Designing a minibinder for the BRCT domain of Dictyostelium discoideum DNA ligase 3

Target sequence: HLLSIFQECIIFLHDNVNDRETLKRYIIAYGGDISDSVNDKTTHLVASLPNNFSNVKPKDLFKSIINNNSKNNNNNNNNNNNGIIVNSLWLWDSINMSDLLDVKNYKL

Starting binder: MEIELPDGILTLTGAEKRKDRKGEEVILLRFTFKSKDGETIELPPFPRFRAGETLTPSQFEEIIEQIIELLEYLLR

A model of the two together, with the target as the first chain:
Amino acid sequence: HLLSIFQECIIFLHDNVNDRETLKRYIIAYGGDISDSVNDKTTHLVASLPNNFSNVKPKDLFKSIINNNSKNNNNNNNNNNNGIIVNSLWLWDSINMSDLLDVKNYKL
Amino acid sequence: MEIELPDGILTLTGAEKRKDRKGEEVILLRFTFKSKDGETIELPPFPRFRAGETLTPSQFEEIIEQIIELLEYLLR
Repeated sequence: HLLSIFQECIIFLHDNVNDRETLKRYIIAYGGDISDSVNDKTTHLVASLPNNFSNVKPKDLFKSIINNNSKNNNNNNNNNNNGIIVNSLWLWDSINMSDLLDVKNYKL
Repeated sequence: MEIELPDGILTLTGAEKRKDRKGEEVILLRFTFKSKDGETIELPPFPRFRAGETLTPSQFEEIIEQIIELLEYLLR
């Protein structure tokens, strides 16, 4: 019986996250869900830092994905909080500590 | 230590101590799985609560059952 450390987490993984498929498997194994789109159910938006020295703002990493979902869905009535934007290290460190770590030190 | 599983060989590769959120010392066990197909997976640590004790057979069996369950997700 595996720990459910990602229980109630609905996680969107940005394309820039290394080992996305492996991370998806760990998230599901530990009780979490994968969001294929950014929507009002998404709790965490996970990305890697691009090129270490990029000036790209974290919210801009998800900008086009959020805009595309708005065109195809009817979820625009609320100014939705699409979840906490965090570094992918949050996932790896949580997995390796067998505990859901506080996002505080991983916010992008 | 090697453990034969239906889909490959599981090797206990190490142990480490760290403190949990309450400050209590826990032991984490590290395993590596080598599948019959040649894939090698370094598994995340599996915690046990009591530091300084030898694992009981029952505790070890529970860890192995968790590993088997996790591998079902990882090898899909």

Every structure and outcome here is computed, and none comes from a binding measurement.

Q: In round 1, what do the binder mutations E42I and L74A do?

A: Predicted affinity falls sharply, and the starting design remains the running best. Binder L74, on the helix, lies against target Y26 and makes a backbone hydrogen bond to target R25, while E42, on a strand, only grazes Y26. Alanine offers less nonpolar surface, which may matter, but the variant has no reliable modelled placement.

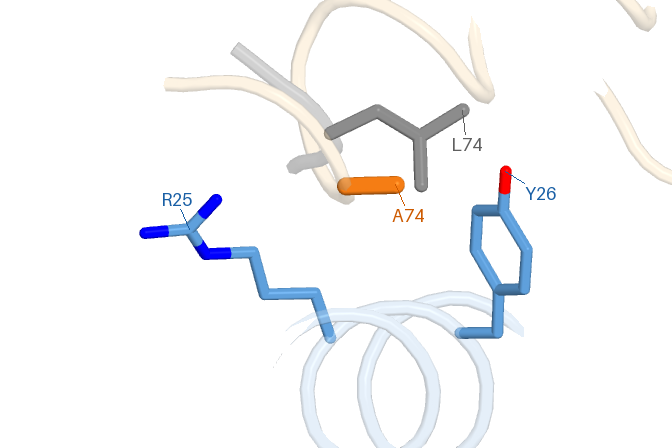
L74A beside target R25 and Y26, with the old side chain gray, the new one orange and target residues blue. In every panel, a dashed line is a polar contact in that particular model; the text goes by what most predictions agree on, which may be fewer bonds.

Q: How do the loop mutations L43V, P45D and R76I fare?

A: The variant ranks far lower, and its position is uncertain. Binder P45 rests on target N96 and makes a backbone hydrogen bond to S98; binder L43 and R76 contribute little direct contact. Replacing a rigid proline with charged aspartate could unsettle the loop.

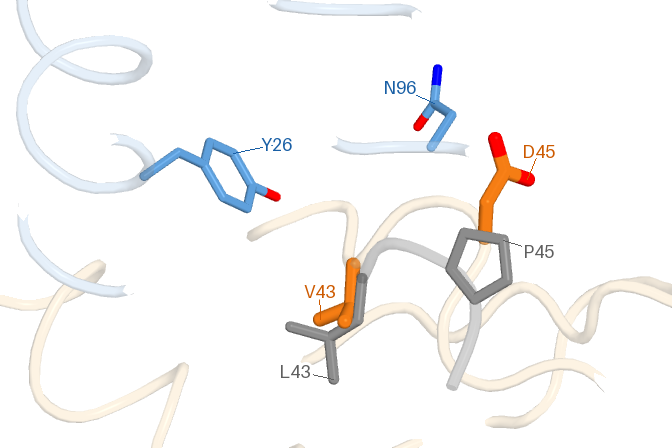
P45D and L43V with target Y26 and N96.

Q: What follows from L43Y, Y73L and R76Y?

A: Computed binding goes down steeply, leaving no dependable pose. The ring of binder Y73, on the helix, covers target L2, I28 and A29. Leucine may fit that nonpolar patch less well, though either new loop tyrosine could also be responsible.

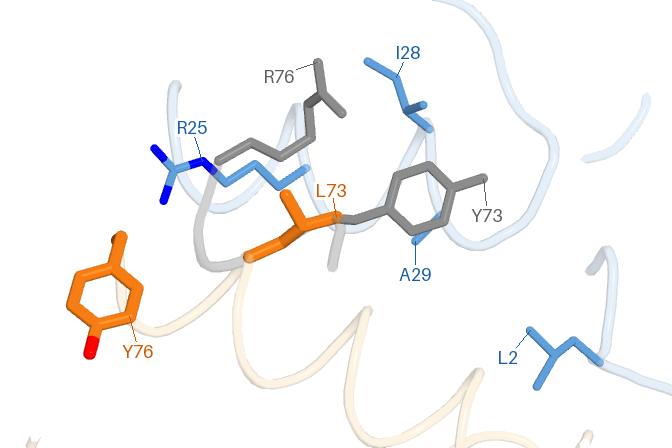
Y73L and R76Y with target L2, R25, I28 and A29.

Q: Round 4 combines P44F, L70V and L74D. What happens?

A: Predicted affinity falls a long way, and the docking is unresolved. All three original binder residues touch target Y26, with loop residue P44 also reaching I95 and helix residue L70 reaching L2. Added bulk, a shortened side chain and a new charge could each disturb this nonpolar cluster.

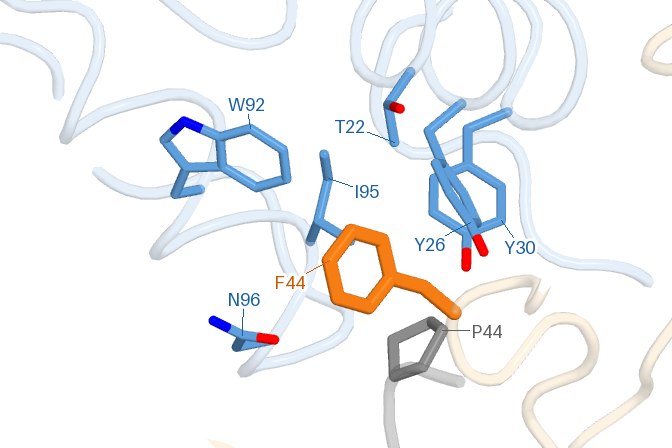
P44F among target T22, Y26, Y30, W92, I95 and N96.

Q: What about R21N and Q66K?

A: This pair ranks lower, without a trustworthy pose. Binder R21 forms a salt bridge from its loop to target D99, which neutral asparagine cannot reproduce. Binder Q66, on the helix, touches target L2, so its change to lysine may share the cost.

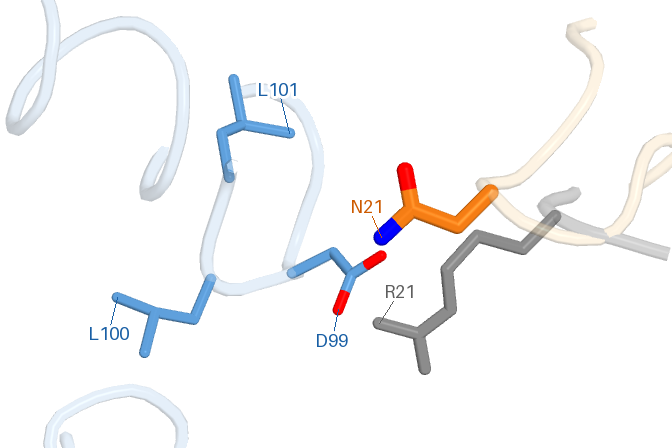
R21N near target D99, L100 and L101, with the variant overlaid on the earlier design's pose.

Q: How does the helix respond to Q66D, E69Y and Y73K?

A: Computed binding goes down heavily, and no clear arrangement emerges. All three original residues touch target L2, and binder E69 hydrogen-bonds to the backbone of target H1 and L2. Losing its carboxylate could hurt, as could placing charged lysine on the nonpolar patch under binder Y73.

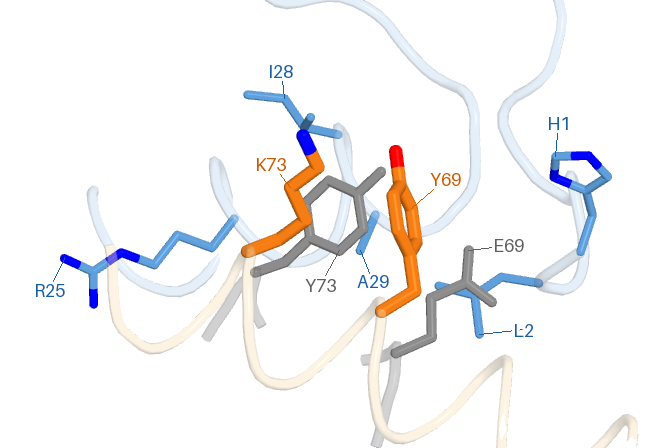
Y73K and E69Y with target H1, L2, R25, I28 and A29.

Q: Round 7 makes L70M and Y73F. Where does it rank?

A: It ranks far lower, with no reliable placement. Both mutations preserve the nonpolar character facing target L2, so the earlier contacts do not readily explain the loss. Leucine's branched shape or tyrosine's hydroxyl may matter.

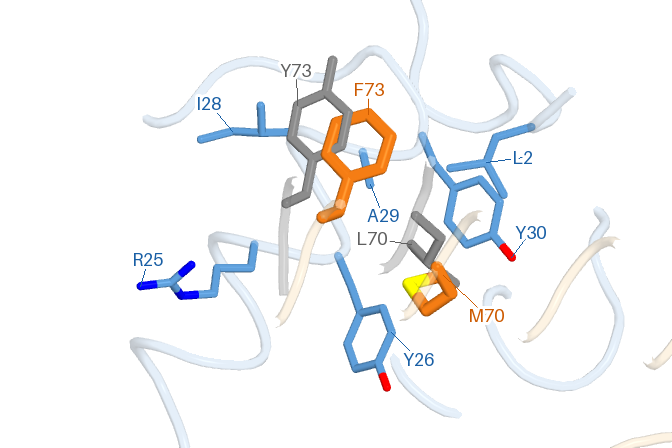
Y73F and L70M with target L2, R25, Y26, I28, A29 and Y30.

Q: What is the effect of R18A, Y73L and R76Q?

A: Predicted affinity falls markedly, and the pose is again uncertain. Binder R18, on a strand, hydrogen-bonds to the backbone of target N96 and touches M97, a reach alanine lacks. Y73L also appears in round 3, which casts suspicion on losing that ring without isolating it.

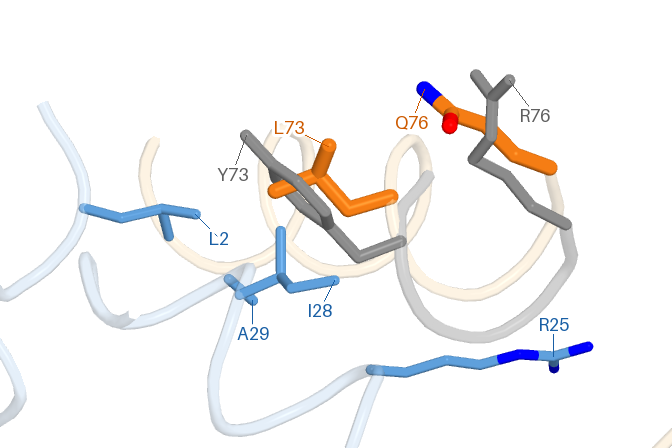
Y73L and R76Q with target L2, R25, I28 and A29.

Q: What comes of P44V, P45L and Q66A?

A: Computed binding goes down, with no convincing docked structure. The two binder prolines sit along target Y26, I95, N96 and S98, and removing both may loosen their loop. Alanine also offers target L2 less surface than binder Q66 does.

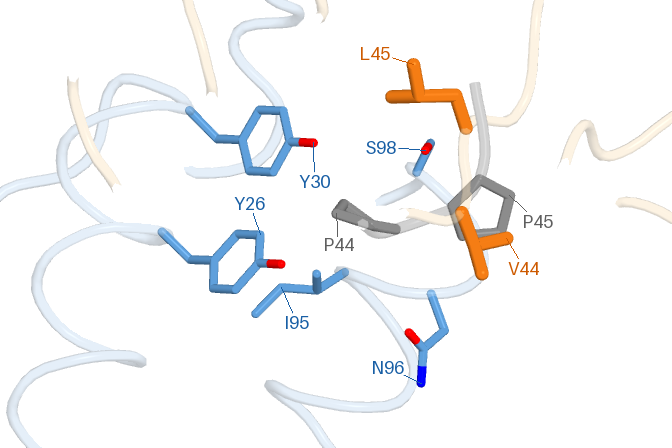
P44V and P45L with target Y26, Y30, I95, N96 and S98.

Q: Round 10 brings P44A, R48V and Q66D. How does it compare?

A: It ranks about level, so the starting design stays the running best. Binder A44 gives up target I95 but keeps Y26 and gains a backbone hydrogen bond to it. Binder D66 keeps target L2 and adds a hydrogen bond to the H1 backbone. Binder loop position 48 makes no lasting contact either way. The new bonds bring no net predicted gain here.

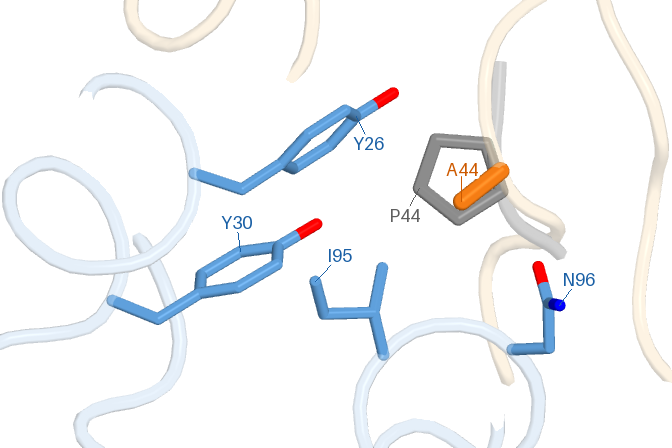
P44A with target Y26, Y30, I95 and N96.

Q: What do R18H and L74V change?

A: Predicted affinity falls. Binder H18 still touches target M97 but loses the hydrogen bond to N96, while V74 retains leucine's contacts with R25 and Y26. Binder Q66 and L70 newly touch target H1 and Y30, respectively. Smaller valine may fit less snugly, but the contacts do not settle the cause.

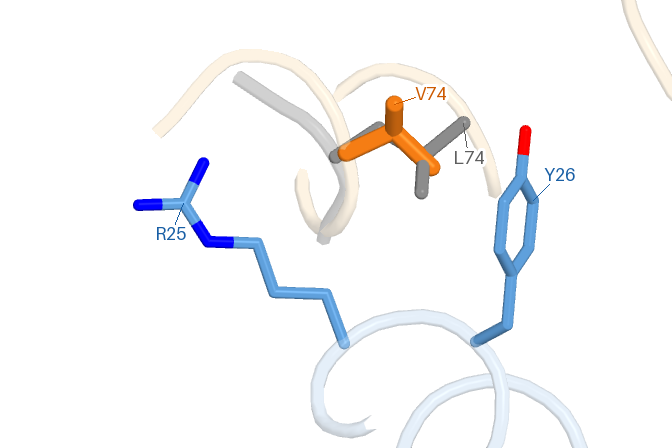
L74V with target R25 and Y26.

Q: How do L43I, L74F and L75F perform together?

A: They rank much lower and cannot be placed reliably. Binder L75, on the helix, only brushes target R25, and L43 has no stable contact. Phenylalanine at binder position 74 might crowd target Y26, although the other mutations could contribute.

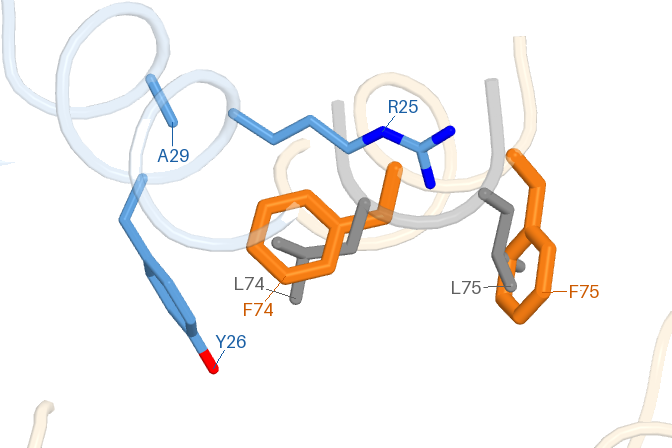
L74F and L75F near target R25, Y26 and A29, with the variant superimposed on the earlier design's pose.

Q: And Y73H with L74F?

A: Computed binding goes down greatly, with the pose in doubt. Histidine offers target L2, I28 and A29 a smaller, more polar ring. L74F recurs from round 12, consistent with a preference for leucine beside target Y26.

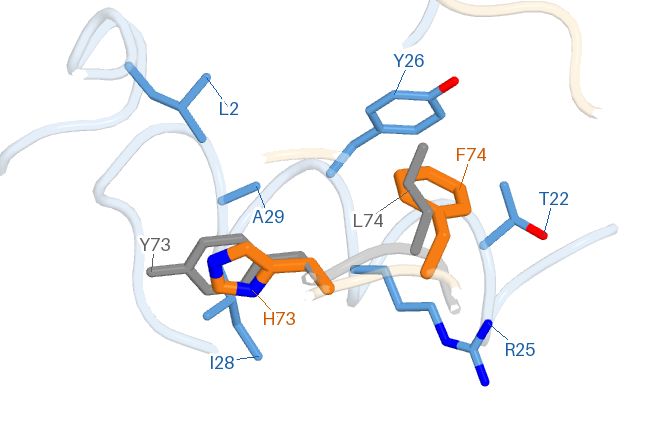
Y73H and L74F with target L2, T22, R25, Y26, I28 and A29.

Q: Round 14 introduces P47L and E69L. What results?

A: The design ranks lower. In the binder's loop, L47 loses proline's contact with target S98. On the helix, L69 lies against target H1 and L2, but its side chain cannot hydrogen-bond to their backbone as glutamate does. Either loss could explain the decline.

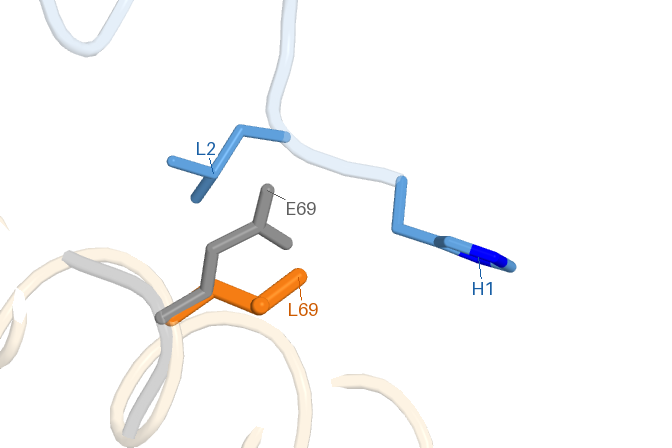
E69L with target H1 and L2.

Q: What happens with R18Q and R76Q?

A: Predicted affinity rises, and this variant becomes the running best. Binder Q18 loses the hydrogen bond to target N96 and only skims M97, position 76 still just brushes target R25, and binder P47 leaves target S98. These contacts do not explain the gain. Removing positive charge near R25 might help, but neither mutation is tested alone.

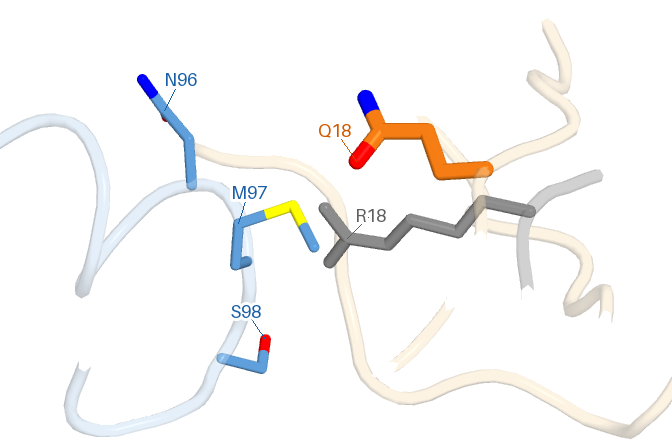
R18Q with target N96, M97 and S98.

Q: On that background, what do R30Y, P44A and Q66D do?

A: Computed binding goes up strongly, and all three are carried forward. Binder A44 again trades target I95 for a backbone hydrogen bond to Y26. Binder D66 bonds to the target H1 backbone and settles against L2, both of which Q66 only grazes in the previous design. Binder R21 gains target L101, and P47 meets M97 and S98.

Binder position 30, on a strand, has no lasting target contact as arginine or tyrosine. Since P44A and Q66D also appear in the level result of round 10, the difference could lie in R30Y, the inherited glutamines or the absence of R48V.

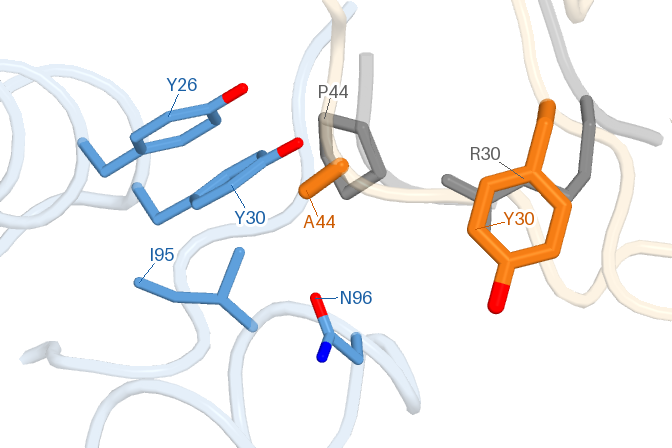
Binder mutations P44A and R30Y with target Y26, Y30, I95 and N96.

The best design overall carries R18Q, R30Y, P44A, Q66D and R76Q. It ranks far higher than the start, and its interface is predicted with confidence.

Final binder: MEIELPDGILTLTGAEKQKDRKGEEVILLYFTFKSKDGETIELAPFPRFRAGETLTPSQFEEIIEDIIELLEYLLQ

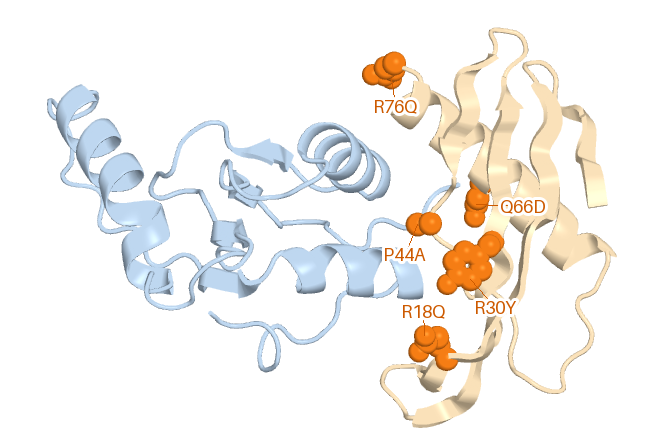
The whole final complex, with the target pale blue, the binder pale orange and side chains that differ from the start as orange spheres.

The predictions favor a binder helix that covers target L2, Y26, I28 and A29 with leucines at 70 and 74 and tyrosine at 73. They favor acidic side chains at binder 66 and 69 to accept hydrogen bonds from the backbone of target H1 and L2. In the binder's loops, they favor arginine at 21 for target D99, a small alanine at 44 beside Y26, and prolines at 45 and 47 along N96, M97 and S98. Neutral glutamine suits binder 18 and 76, with the Q76 backbone bonding to target R25 in the final model.

Every variant that replaces binder R21, P45, P47, E69, L70, Y73 or L74 ranks lower, even when the substitution is conservative. The predictions therefore argue for leaving those residues alone, though the mutations always come in groups and their individual costs remain uncertain.